# Shaping a nanobody against a 2Fe-2S protein

An arginine flanked by acidic residues stood out on a helix of the target, a 2Fe-2S iron-sulfur cluster binding domain-containing protein from Actinomycetes. The starting nanobody met it with CDR3, while CDR1, CDR2 and the framework reached a neighbouring strand.

Target sequence: MAIVTVDPSGEEIYLPADQTVLGGLYAAGYAYTIGCRRGGCGVCKVDLLEGGVTYDHPVADDVLSREERQEGVCLTCRAVPDGDITVRFRSGSLRLVQPLLRSLNEKSRLQAAASAPQPKE

Starting nanobody: QVQLQESGGGLVQTGGSLRLSCKASGRTSSIARMAWSRQAPGKQREFVASITWIKGRAYYSGSVKGRFTVSRDNAKETVYLQMNDLKPEDSAVYYCAATVLPERGYNFEYPPYWGRGTQVTVSS

Here is the predicted structure of the unmutated complex.
């Protein structure tokens, strides 16, 4: 599991284990621009300010280039957090569309924080 | 493998300054991003600043923006954190982290590597 912090708003979004950044945002009640579900469009790119992500399967260079990866560009539709991360969206494309889901996610975040063991690295 | 060693921590009075260093060693050619995080007792670790290795783009948390400056020296394989106008709430263990992108292998990012941390204590 992981906490995704969205800069600059400071929103903290709980992600269950093995969930992509984009999938977790959708589950928490947010939406992106149309077409950003499989990583072929480029609109799901964000800046990874801290933390790491993994990609379970290869990402084509014309979708996320090596230079973009070197500069910390994260493809949210494919990236799975490896621990807590901080991301900055490049535009105002993230909208809260389902406030009930956001409220349930916040409950889950607070429950996880209250019972989380100290991380070992 | 990348190994990180922080230094420069210590005790300083409110309003003072410190400069932290993080020396990277090992397979450093693949470093994509260096970051500073901090953790105070009883609190979660929080992001402080990061810098991209090649282009040198810096990012700051809101709590330190305007007071802290991150920089890097690629030839020395070192990242720095200049901390000015220090406040008691800046007291924490400061950790250096490196995110590595392998020179081969197009599609995987390795997990971040972490240093052991350096204590910063700001007295009032």

All structures were predicted, and the binding outcomes were computed from their interfaces rather than measured. Numbering is sequential along each chain, not by an antibody scheme. Each design was compared with the parent sequence, meaning the best design up to that point.

## 1. T52K, K55L and L101D

Together, T52K, K55L and L101D ranked far worse than the parent sequence. In CDR2, T52 and K55 had hydrogen-bonded to target E71, and K55 had formed a salt bridge with E67. In CDR3, L101 had rested against target R66, R69 and Q70. The variant could not be placed reliably, so the damage could not be traced to any one substitution.

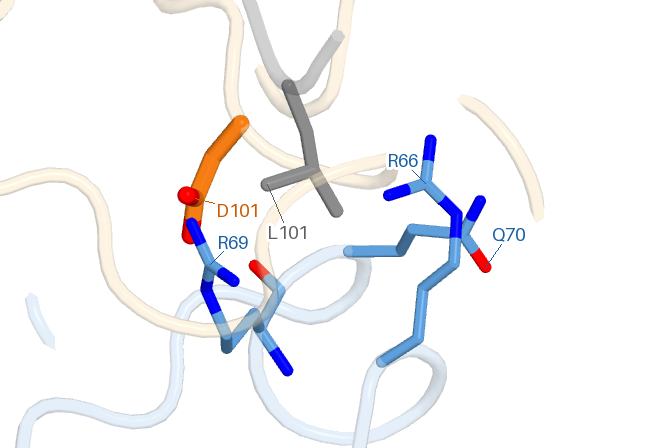
L101D laid onto the earlier pose, with the old side chain gray, the new one orange and target R66, R69 and Q70 blue. In every panel, a dashed line is a polar contact in that particular model; a bond that most other predictions lack is treated as absent in the text.

## 2. P111G

P111G, in CDR3, was predicted to strengthen binding and was carried forward. Proline and glycine alike only grazed target D82. The gains lay elsewhere: binder A35 met target E50, while binder T99 and N107 hydrogen-bonded to the backbones of target G51 and Y55, respectively. Removing the proline ring may have let the loop settle differently.

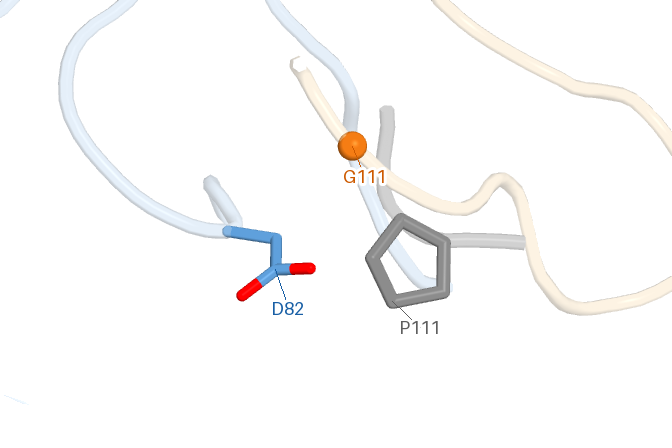
P111G beside target D82.

## 3. K55G and G111L

The design carrying K55G and G111L ranked better and became the parent sequence. Position 55 lost its backbone hydrogen bond and most of its packing with target E71, and L111 found no lasting partner. Binder R33, in CDR1, shifted from target R69 and G72 to a salt bridge with D47, a hydrogen bond to the L48 backbone and packing against L49. That rearrangement plausibly outweighed the losses.

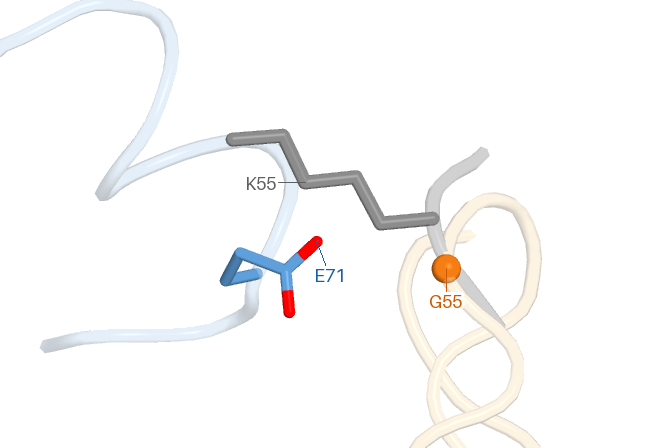
K55G beside target E71.

## 4. G55K and E109T

Predicted binding was stronger with G55K and E109T, and both were kept. The restored lysine lay against target E71 again. In CDR3, E109 had been leaning on target T54, whereas the shorter threonine hydrogen-bonded to the backbone of V53. Either change could have supplied the benefit.

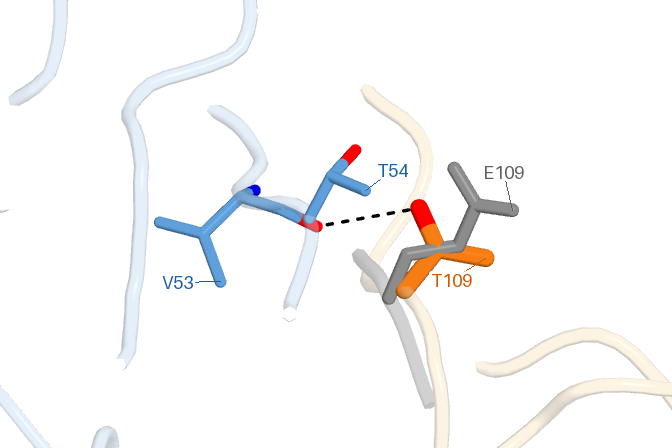
E109T with target V53 and T54.

## 5. A32Y and Y106W

A32Y with Y106W was predicted to be strongly deleterious. In CDR1, A32 had sat at the fringe of target R69, Q70 and G72. In CDR3, Y106 had hydrogen-bonded to target D61 and R69 and packed against R66. No dependable pose emerged, so crowding by the larger rings and loss of the Y106 hydroxyl remained only possible explanations.

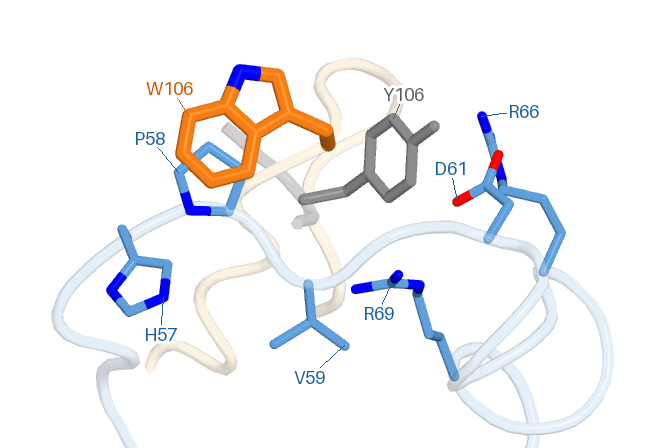
Y106W laid onto the earlier pose, near target D61, R66 and R69.

## 6. S50R and Y110D

S50R and Y110D were predicted to weaken binding greatly. In CDR3, Y110 had nestled among target L48, V53, R69, G72 and V73, hydrogen-bonding to the V53 and V73 backbones. In CDR2, S50 had bonded to the backbone of target L49. The nanobody now adopted a different pose, with R50 against target E50 and D110 at G51. Charged replacements of such different size probably fitted the original sites poorly.

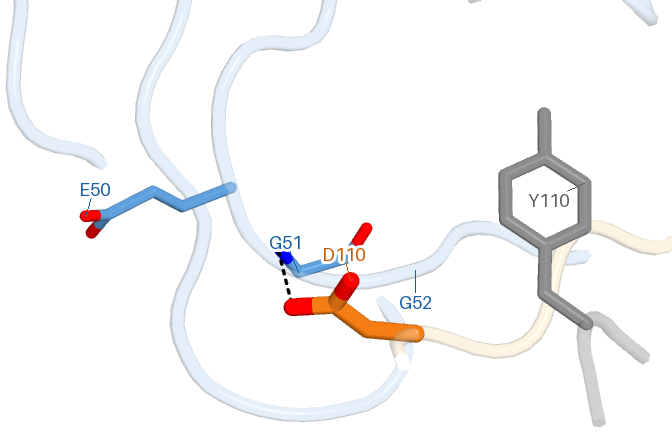
Y110D with target E50, G51 and G52, the old binder laid onto the new pose.

## 7. R33P, Y110H and L111A

Combining R33P, Y110H and L111A gave a design that ranked far worse. P33 touched only target G72, giving up the arginine's salt bridge with D47 and its bonds to the L48 and E71 backbones. H110 retained target L48 and V53 but lost the tyrosine's other partners, and A111, like leucine, made no persistent contact. This design alone could not apportion the loss.

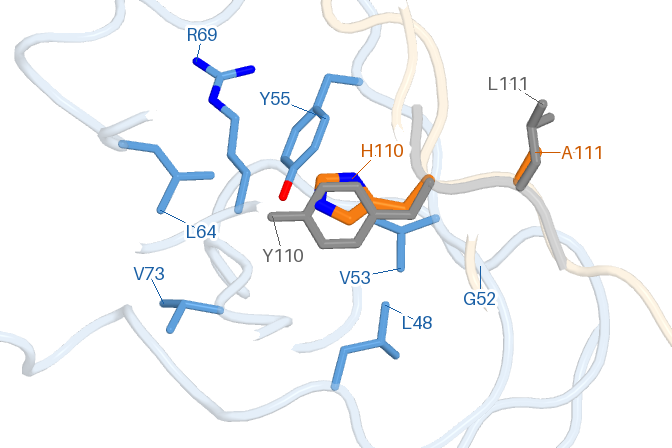
Y110H and L111A with target residues including L48, V53, R69 and V73.

## 8. S50D and Y59K

With S50D and Y59K in CDR2, the nanobody was predicted to bind much more weakly. Both original residues had lain against target L49, and Y59 had also covered D47 and R88. Burying charges beside a leucine may have been costly, but there was no trustworthy pose to confirm this.

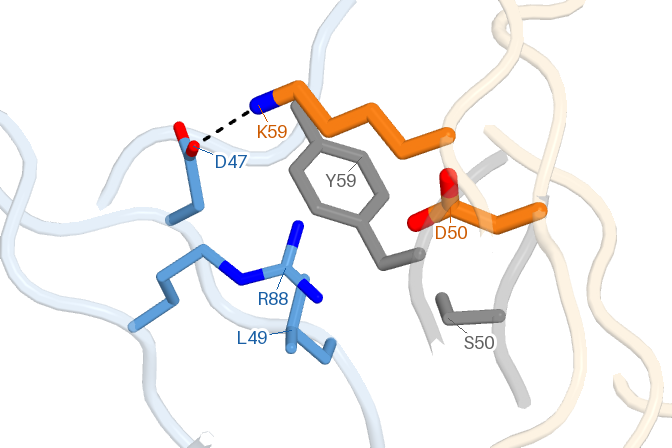
Y59K and S50D with target D47, L49 and R88.

## 9. R33P

R33P alone ranked far worse. Proline again reached only target G72, and binder I31 and Y60 lost their backbone hydrogen bonds to target Q70 and R88. Proline has neither a positive charge nor a hydrogen-bond donor, which likely explains why it could not replace arginine beside target D47. This substitution could therefore have accounted for the outcome of design 7.

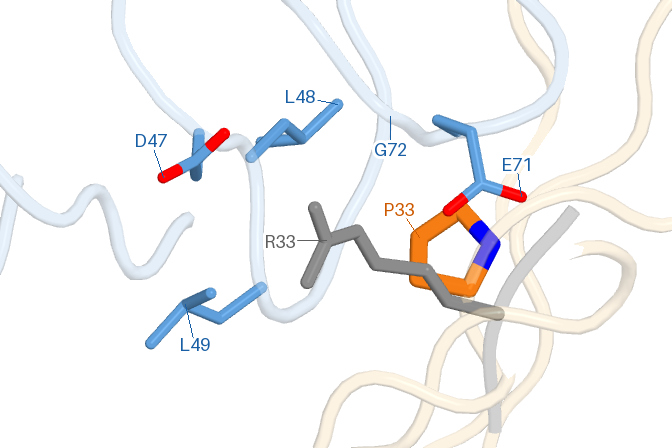
R33P with target D47, L48, L49, E71 and G72.

## 10. P112N

Predicted binding was much weaker after P112N in CDR3. The proline had lain across target G51, G52 and D82, while asparagine kept only G51. The bond from binder T109 to target V53 also disappeared. Glycines leave their backbone exposed, and a compact, rigid ring probably suited that surface better than a flexible amide did.

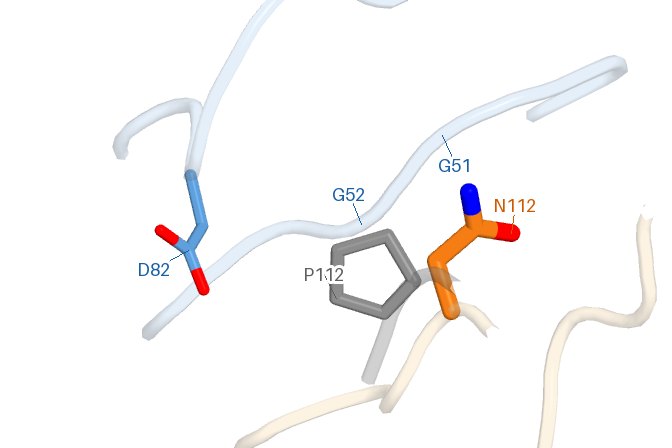
P112N with target G51, G52 and D82.

## 11. Y59W and Y110F

The pair Y59W and Y110F was predicted to be deleterious. W59 kept the same target partners. F110 preserved the tyrosine's packing and added target C74, but lost the hydrogen bond to the V73 backbone. The missing hydroxyl was a plausible cause, although a cost from the tryptophan could not be excluded.

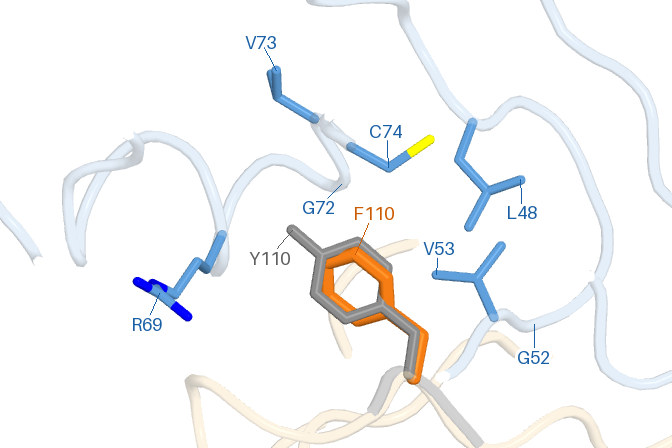
Y110F with target residues including L48, V53, V73 and C74.

## 12. R33I, Y59E and F108A

R33I, Y59E and F108A together ranked far worse. Isoleucine could not preserve the salt bridge to target D47, and glutamate put a negative charge where Y59 had touched that same aspartate. In CDR3, alanine removed the ring that had met target H57 and P58. Any of these might have mattered, as the complex could not be modelled with confidence.

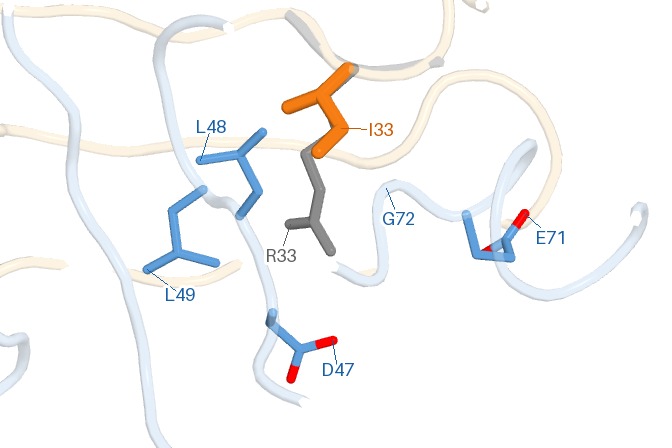
R33I laid onto the earlier pose, near target D47, L48, L49, E71 and G72.

## 13. L111A

On its own, L111A was predicted to weaken binding. Neither residue held a steady contact with the target, so local contacts did not explain the result. The effect may have been indirect, since binder R33 lost its salt bridge to target D47 and binder T109 its bond to V53.

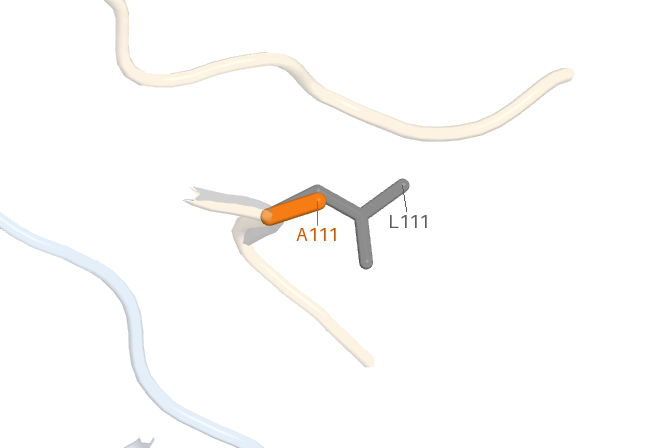
L111A, with no target residue near enough to draw.

## 14. N107F

N107F, in CDR3, ranked worse. Asparagine had touched target P58 and shared a backbone hydrogen bond with V59. Phenylalanine spread over target D56, H57 and P58 without that bond, and binder T109 lost its bond to target V53. The extra packing apparently did not repay the lost hydrogen bonds.

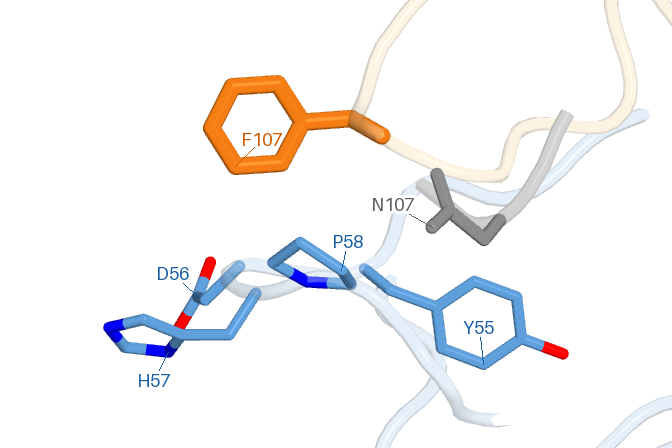
N107F with target Y55, D56, H57 and P58, the old binder laid onto the new pose.

## 15. P102E, Y110H and L111A

With P102E, Y110H and L111A, all in CDR3, the nanobody was predicted to bind more tightly, and the substitutions were kept. H110 packed against target L48, R69 and G72, retained the backbone pairing with V53, and bonded to the backbone of R69 instead of V73. Positions 102 and 111 had no stable target contact before or after, but binder E103 gained a salt bridge with target R66. Binder F108 and T109 lost their bonds to the target backbone.

L111A had ranked worse alone, so the benefit presumably arose from P102E, Y110H or the combination.

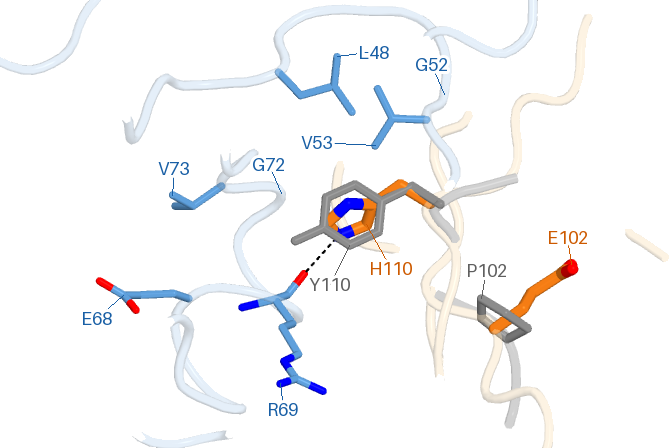
Y110H and P102E with target residues including L48, V53, R69 and G72.

## The resulting nanobody

Design 15 was the best overall and ranked far better than the start, from which it differed by P102E, E109T, Y110H and P111A.

Final sequence: QVQLQESGGGLVQTGGSLRLSCKASGRTSSIARMAWSRQAPGKQREFVASITWIKGRAYYSGSVKGRFTVSRDNAKETVYLQMNDLKPEDSAVYYCAATVLEERGYNFTHAPYWGRGTQVTVSS

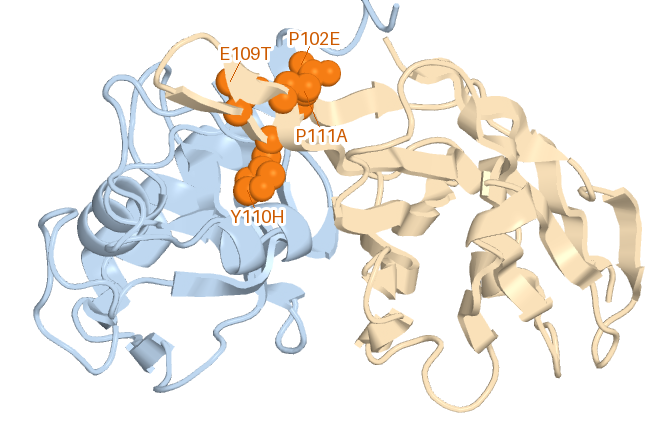
The final complex, with the target pale blue, the binder pale orange and side chains that differ from the start as orange spheres.

## What this target wants from a binder

Along the target strand from D47 to E50, the predictions favored arginine at binder position 33, able to pair with D47 and donate hydrogen bonds to nearby backbone. They also favored keeping a small polar serine at 50 and tyrosine at 59 against target L49, though these were only changed alongside other residues.

In CDR3, they favored proline at 112 over the target's glycines and asparagine at 107 for backbone hydrogen bonding. The better designs had a ring capable of hydrogen bonding at 110, tyrosine or histidine, beside target L48 and R69. Binder L101 and F108 also packed around R69 in the final model, and E103 paired with target R66. Position 111 seemed to act indirectly, with a preference that depended on the surrounding sequence.

The clearest changes to avoid were R33P and P112N, followed by N107F and an isolated L111A. Combinations that put charges at 50, 59 or 110, or enlarged 32 and 106, were also predicted to be strongly deleterious.